Researcher: How does a nanobody grip a surface where oily side chains and exposed backbone lie among charged groups? That is the problem at this site on a HicB family antitoxin, part of a type II toxin-antitoxin system from candidate-phyla bacteria.

The target: MTLRTQQFIEKMLGQAEYKLDDSIGEWIGWVDGFPGVYAQGEDVETVRQQLAEVLEEYLFLSFQKKQEVPGFELKILHHAEAN

The starting nanobody: QVQLVESGGGLVQAGDSLRLSCAASGRTSSNYAMGWFRQALGKEREFVAVIYVRIDRTYYTDSVKGRFTISRDNAKNTVYLQMNSLKPEDTAVYYCARLGPHWFPGGDPDSPSTYWGQGTQVTVSS

The predicted pose of the binder on its target:
């Protein structure tokens, strides 16, 4: 389970988009298809770390509520949580 | 800090439309997300809509999708909620919020970095 969540997070981080927002002089990053997976920071590495934290929180909340996560096999996760 | 003032609530009939406004003042450069929540009498506050202003992304709770539209006027630091095809079930106090970092639509909005308006009543009669 923990390995599968780490692999999922790394896969999603590989799909993250980044841009420098000139109006605030900071990098922003987000993952399309995941509401609220968004971060701002001084460089891309900082933003990537924040996105990883947001994704972990997203998965944790979804597991507690037994809600589907786009691109993650929920039924397999359900059986693991029952253990 | 950020101050939020809602307006536009009122009493309407089912099928009517209303537009809520939320004017933000203060330090708004760190605003990631602004949104609307509502609380019906005797119920928990629930998420309605959010806009991530720097990437032009919007998200809605399922019960309002297709009927409500969140938008922003960048020049005025104002967020709007256009509510069409109103139903009695939409009756609630509507709160504007500025959400802090790491919040997402399924998450708990109550944190020290969240700023709330005072709310505006919307009542939809049948």
């Amino acid at each position: 389970m923990t390995l599968r969540t780490q692999q999922f997070i790394e896969k999603m981080l590989g799909q993250a988009e980044y841009k420098l927002d000139d109006s605030i002089g900071e990098w922003i990053g987000w993952v399309d298809g995941f509401p609220g997976v968004y971060a701002q920071g001084e460089d891309v590495e900082t933003v990537r770390q924040q996105l990883a934290e947001v994704l972990e929180e997203y998965l944790f909340l979804s597991f507690q509520k037994k809600q589907e996560v786009p691109g993650f096999e929920l039924k397999i996760l359900h059986h693991a949580e029952a253990n | 800090q950020v101050q939020l003032v809602e307006s536009g609530g009122g009493l309407v009939q089912a099928g009517d439309s209303l537009r809520l406004s939320c004017a933000a003042s203060g330090r708004t450069s760190s605003n990631y997300a602004m949104g609307w929540f509502r609380q019906a009498l005797g119920k928990e506050r629930e998420f309605v809509a959010v806009i991530y202003v720097r990437i032009d992304r919007t998200y809605y709770t399922d019960s309002v999708k297709g009927r409500f539209t969140i938008s922003r006027d960048n020049a005025k630091n104002t967020v709007y909620l256009q509510m069409n095809s109103l139903k009695p079930e939409d009756t609630a106090v509507y709160y504007c919020a500025r959400l802090g970092p790491h919040w997402f639509p399924g998450g708990d909005p109550d944190s020290p970095s969240t700023y709330w308006g005072q709310g505006t009543q919307v009542t939809v009669s049948s």

Modeller: The site joins a strand face carrying target W30 and Y38, a loop around P35, and a helical face carrying Y58 and L61. The structures and binding effects here are computed, so however plausible, they remain unmeasured. Numbering is sequential along each chain, without an antibody scheme.

Researcher: What does P105S do in the binder's CDR3?

Modeller: It is predicted to bind better and becomes the best design so far. Proline rests against target P35, whereas serine only grazes target E57 and L61. Binder Y59 and W103 gain contacts with the target loop, which may outweigh one lost by binder Y52.

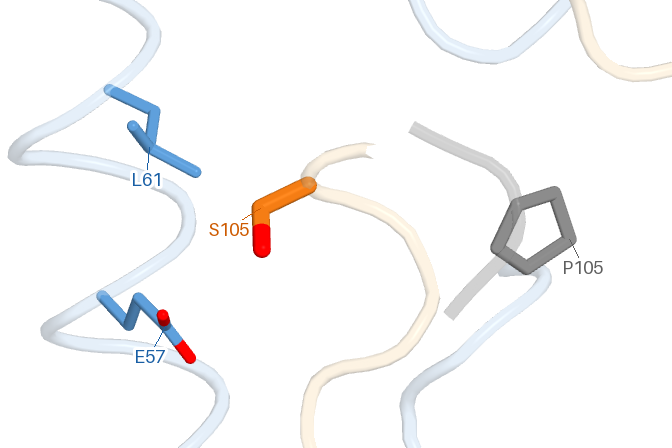
P105S near target E57 and L61, with the old binder overlaid on the new pose, the old side chain gray, the new orange and target residues blue. Dashes in these pictures mark polar contacts in a single prediction; the text counts only contacts that most of the models share.

Researcher: And Y59F, in CDR2?

Modeller: A large predicted loss. Tyrosine lies against target G33 and P35 and hydrogen-bonds to the G33 backbone. Phenylalanine lacks the hydroxyl and keeps only P35, suggesting that this small polar group helps secure the loop.

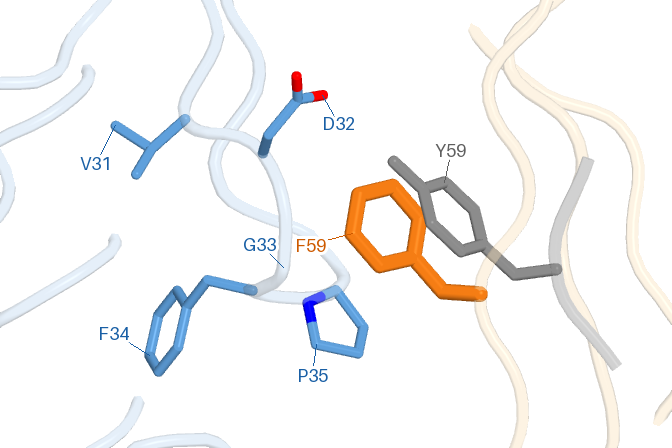
Y59F beside target D32, G33, F34 and P35.

Researcher: What about R57K+S105P+G107L, across CDR2 and CDR3?

Modeller: This variant is predicted to boost binding, and all three substitutions carry forward. Lysine keeps arginine's salt bridge to target D32 and adds contact with target W30. The restored proline meets target P35 and makes a backbone hydrogen bond to Q67. Leucine reaches target L61 and K65, where glycine had no steady partner. Extra nonpolar contact may help, but the pose shifts too, and no single substitution can take the credit.

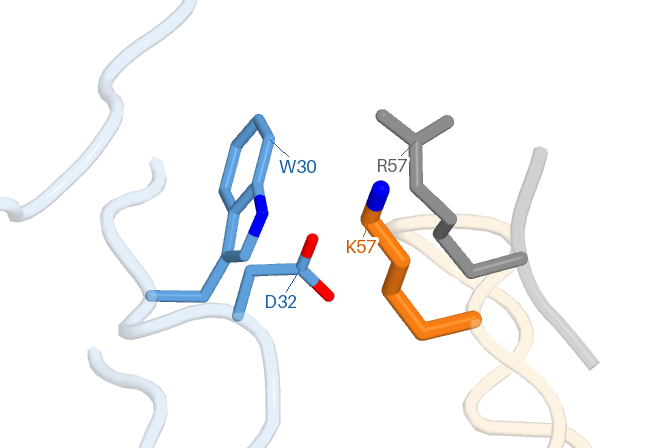
R57K with target W30 and D32.

Researcher: How does I55L fare in CDR2?

Modeller: It is predicted to bind far worse. Both isomers touch target W30 and Y38, so the local contacts do not explain it. Binder Y59, P105 and L107 each lose an interaction, hinting that the different branching disturbs the wider fit.

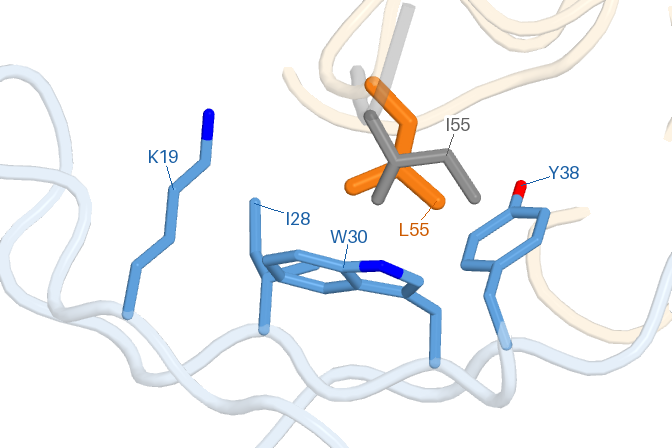
I55L among target K19, I28, W30 and Y38.

Researcher: What happens with Y32Q+Y52F+W103D, one in each CDR?

Modeller: Binding is predicted to diminish. Glutamine gives up a faint contact with target Y38, while aspartate, like tryptophan, only skims the target loop. Phenylalanine preserves the packing at binder position 52 but loses the hydrogen bond to the target G36 backbone, one possible cost among several.

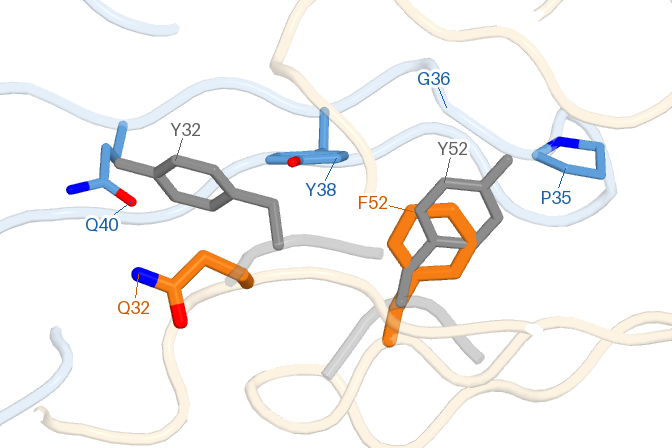
Y52F and Y32Q with target P35, G36, Y38 and Q40.

Researcher: What does Y59I give?

Modeller: The predicted loss is large. Isoleucine retains target P35 but neither touches nor bonds to G33. The pose shifts, and binder Y52 and H102 both lose their hydrogen bonds to target G36. Hydrophobic bulk alone seems insufficient here.

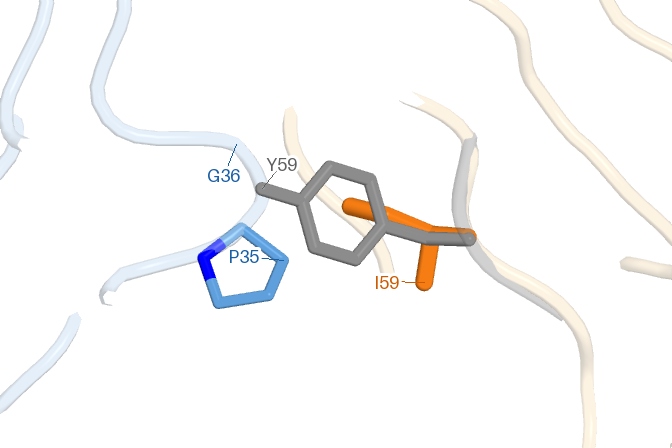
Y59I near target P35 and G36, with the old binder overlaid on the new pose.

Researcher: And F104I+L107E, both in CDR3?

Modeller: The pair is predicted to bind much worse. Isoleucine keeps phenylalanine's contacts with target Y58 and L61 but misses P35. Glutamate stays against target L61 and loses K65, despite their opposite charges. Shorter reach or a charge beside an oily residue could be responsible.

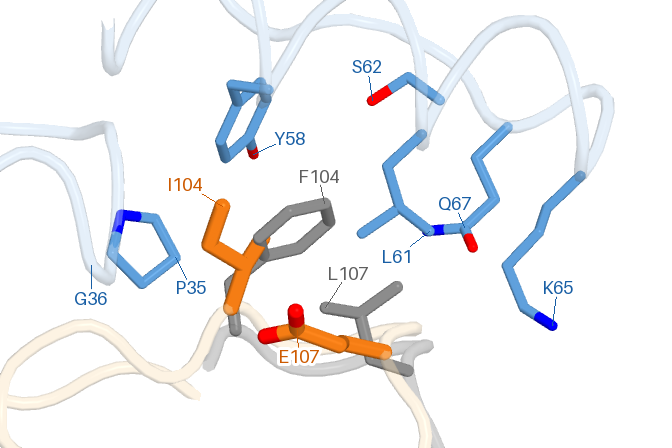
F104I+L107E with target P35, Y58, L61 and K65.

Researcher: How about Y59S?

Modeller: It is predicted to diminish binding sharply. Serine still touches target P35, but the packing and hydrogen bond at G33 disappear. Its hydroxyl probably cannot reach the spot where tyrosine's ring holds one.

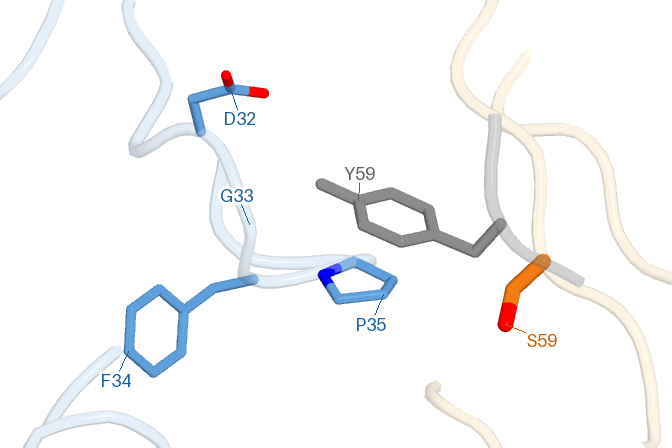
Y59S beside target D32, G33, F34 and P35.

Researcher: What comes of R54P+Y59P+G106T, in CDR2 and CDR3?

Modeller: A large predicted loss, with no reliable bound arrangement. Arginine had supplied a salt bridge to target D21, a backbone hydrogen bond to K19 and packing against I24 and I28. Tyrosine had held the target loop, while glycine only brushed target K65 and Q67. Two prolines might distort CDR2, since each restricts the backbone and removes an amide hydrogen.

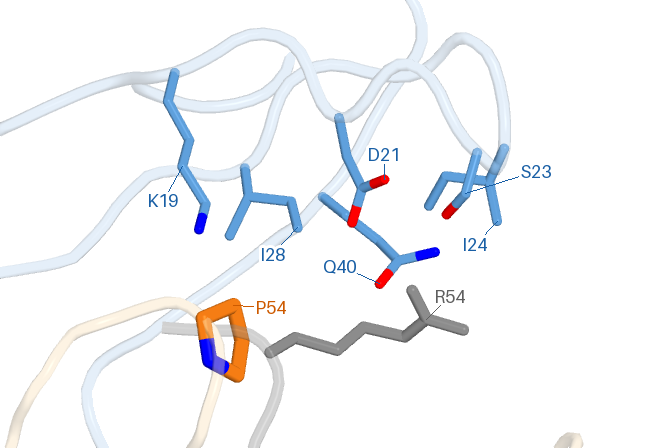
R54P overlaid on the earlier pose, near target K19, D21, I24 and I28.

Researcher: And R54L+H102V, in the same two loops?

Modeller: This variant is predicted to bind far worse. It removes arginine's charge along with the histidine that hydrogen-bonds to the target G36 backbone and touches Y38 and V54. Its placement is too uncertain to describe new contacts or apportion blame.

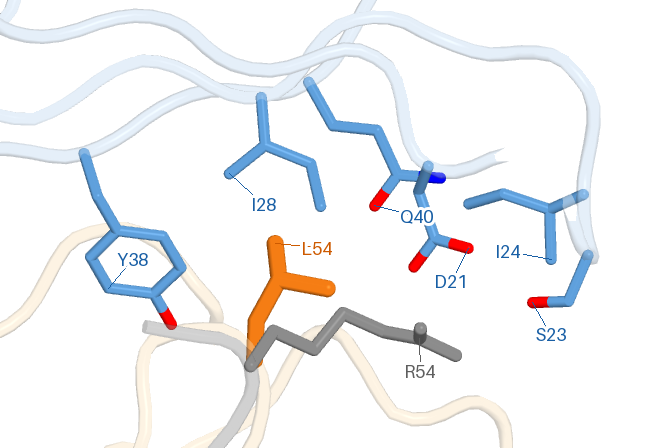
R54L near target D21, I28, Y38 and Q40.

Researcher: What about Y32I+H102F+G106E, in CDR1 and CDR3?

Modeller: That is a predicted loss. Isoleucine meets target Y38 more fully than tyrosine does, and glutamate hardly engages target Q67. Phenylalanine lies against target V54 and E57, giving up histidine's contact with Y38 and bond to G36. Its ring cannot donate that bond, which may contribute.

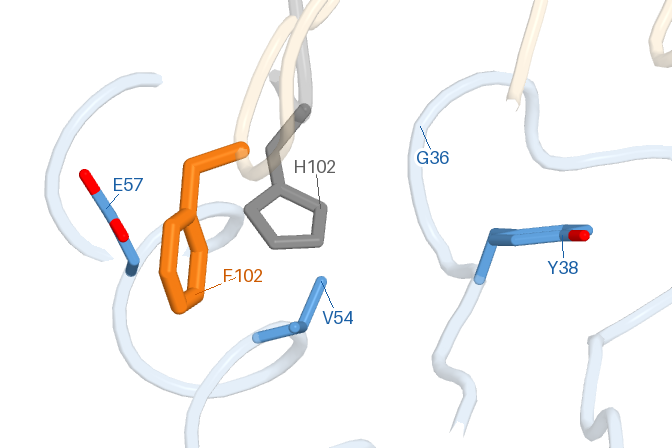
H102F with target G36, Y38, V54 and E57.

Researcher: What does F104T do alone?

Modeller: It is predicted to diminish binding greatly, and no dependable pose emerges. Phenylalanine spans target P35 in the loop and Y58 and L61 in the helix. Small, polar threonine is probably unable to fill that hydrophobic space.

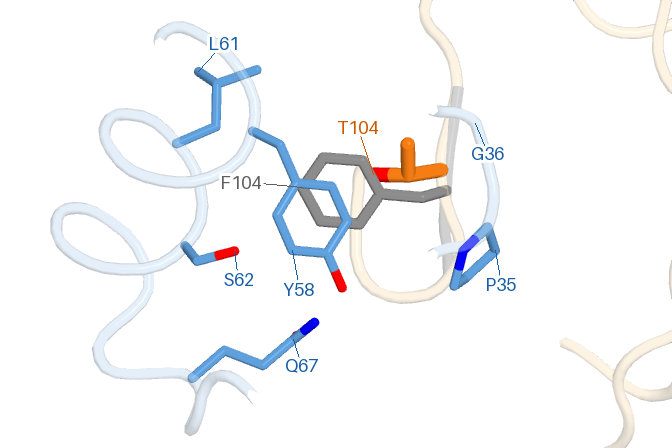
F104T overlaid on the earlier pose, near target P35, Y58 and L61.

Researcher: How does Y52V+R54D+W103Y fare?

Modeller: It is predicted to bind much worse, and its new contacts are uncertain. Valine removes the tyrosine that covers target P35, G36 and Y38, and aspartate could repel target D21, arginine's former partner. The replaced tryptophan had only glancing contacts, but the three effects cannot be separated.

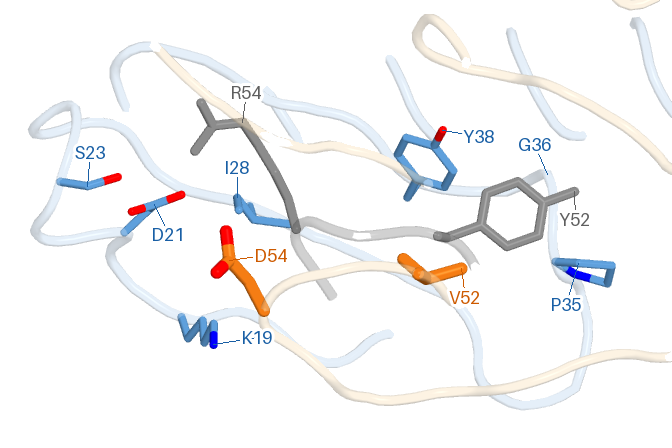
R54D and Y52V with target K19, D21, P35, G36 and Y38.

Researcher: And F104L+L107G?

Modeller: Predicted binding is essentially unchanged, so the best design so far keeps F104 and L107. Leucine at 104 retains target Y58 and L61, trading P35 for G36 and E57. Glycine surrenders most contact at 107, while the binder G106 backbone gains a hydrogen bond to target K65. Leucine appears to be a workable filler, at least in this pairing.

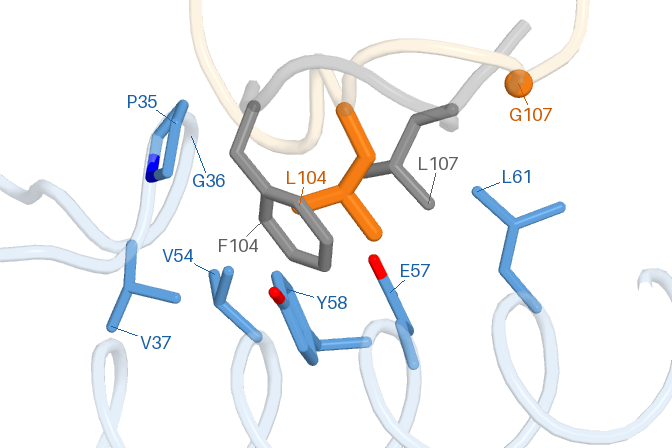
F104L+L107G near target G36, E57, Y58 and L61, with the old binder overlaid on the new pose.

Researcher: What about Y32F+F104V+L107R?

Modeller: Together they bring a large predicted loss. Phenylalanine at 32 settles against target Y38, and arginine keeps target L61 but loses K65. Valine only grazes target P35, G36 and Y58. Like isoleucine and threonine, it branches next to the backbone, a shape that may suit position 104 poorly, though only threonine appears alone.

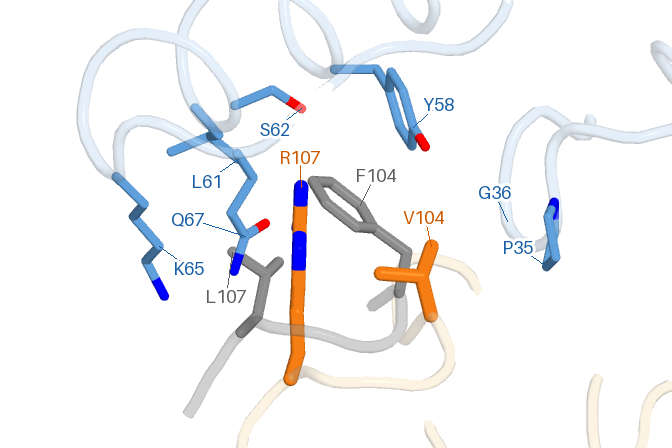
F104V and L107R with target P35, Y58, L61 and K65.

Researcher: What does Y52R do in CDR2?

Modeller: It is predicted to bind far worse, with no trustworthy placement. Tyrosine offers a flat ring to target P35 and Y38 and a hydrogen bond to the G36 backbone. Flexible, charged arginine presumably cannot reproduce that combination.

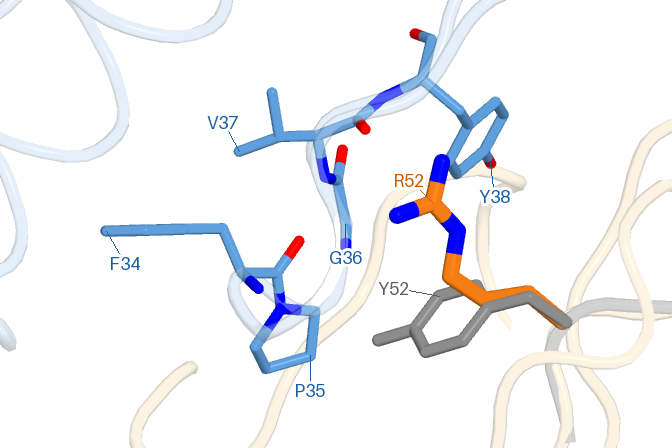
Y52R overlaid on the earlier pose, near target P35, G36 and Y38.

Researcher: And R54L+L107V?

Modeller: A predicted gain, making this the best design so far. Leucine exchanges arginine's links to target K19, D21 and I24 for packing against Y38 and Q40, while keeping I28. Valine holds target L61 and releases K65. A nonpolar fit on the strand face may compensate for the salt bridge, although neither substitution is isolated. It also suggests that the R54L+H102V loss comes from H102V or from that particular combination.

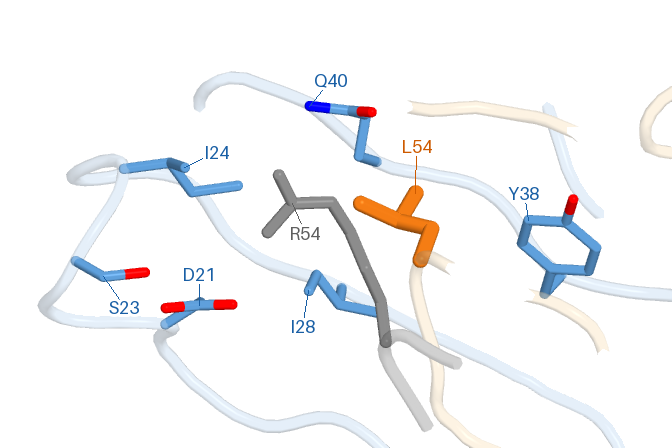
R54L with target D21, I24, I28, Y38 and Q40.

Researcher: From there, what does L54Y do?

Modeller: It is predicted to diminish binding. Tyrosine keeps leucine's partners, adds target I24 and hydrogen-bonds to target Q40. The contacts do not explain the loss, and show that touching more need not mean fitting better.

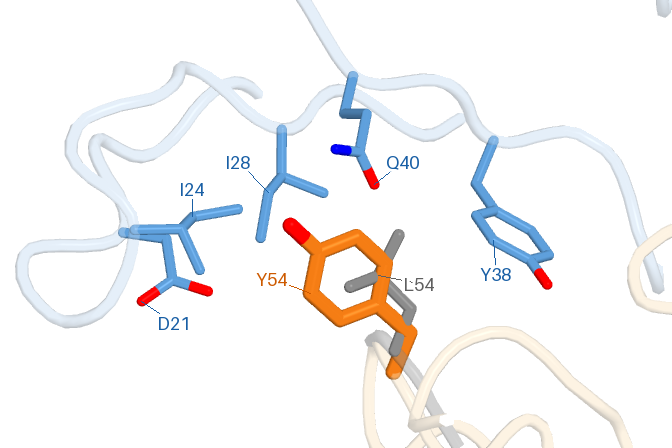
L54Y among target I24, I28, Y38 and Q40.

Researcher: How about L54S+D108T, in CDR2 and CDR3?

Modeller: The variant is predicted to bind much worse. Serine keeps target I28 and forms hydrogen bonds with K19 and D21, but leaves Y38 and Q40. Threonine loses aspartate's faint touch on target K65. Binder N31 also loses its hydrogen bond to target Y38, and binder Y52 its packing on the target loop. The new polar links apparently fail to repay those losses.

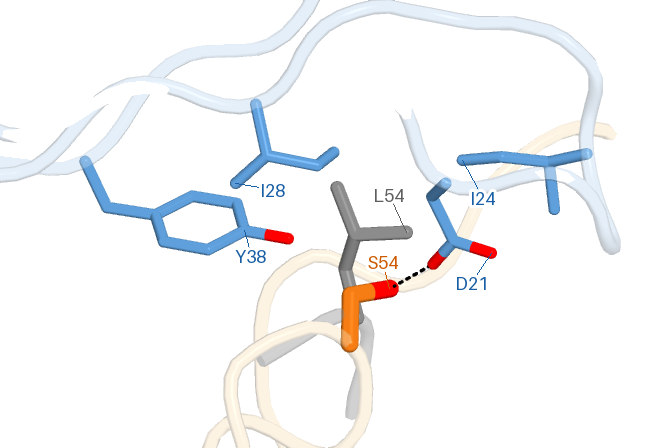
L54S near target D21, I24, I28 and Y38, with the old binder overlaid on the new pose.

Researcher: Which design is best overall?

Modeller: The one carrying R54L+R57K+G107V relative to the start, with proline restored at 105. It is predicted to bind far better than the starting nanobody, with moderate confidence in the modelled interface.

Its sequence: QVQLVESGGGLVQAGDSLRLSCAASGRTSSNYAMGWFRQALGKEREFVAVIYVLIDKTYYTDSVKGRFTISRDNAKNTVYLQMNSLKPEDTAVYYCARLGPHWFPGVDPDSPSTYWGQGTQVTVSS

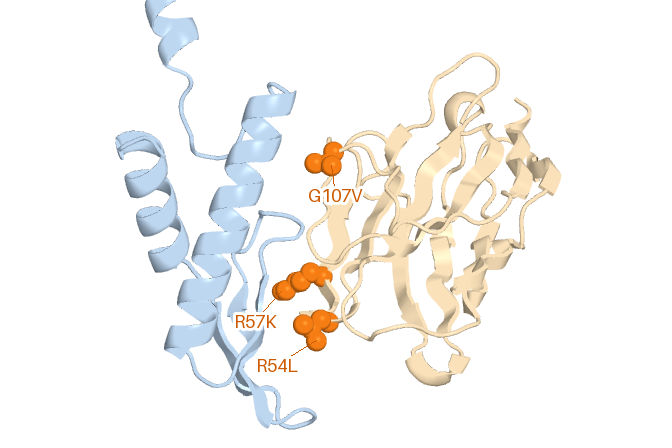
The whole final complex, with the target pale blue, the binder pale orange and side chains that differ from the start as orange spheres.

Researcher: So what does this target want from a binder?

Modeller: The predictions favor well-shaped nonpolar packing, supported by hydrogen bonds to exposed backbone. Against the target loop from G33 to G36, that means tyrosines at binder 52 and 59, and probably histidine at 102. On the strand face around target I28, W30 and Y38, they favor isoleucine at binder 55 and leucine over tyrosine at 54, with lysine fitting at 57. Against target Y58 and L61, binder 104 needs a sizeable hydrophobic side chain, phenylalanine or possibly leucine, while valine or leucine at 107 can add contact with the helix.

They disfavor replacing binder Y59, even with phenylalanine, changing the branching at 55, or putting arginine at 52 or threonine at 104. Isoleucine and valine at 104, charges at 107 and prolines in CDR2 also look unpromising, though that evidence comes only from combined substitutions.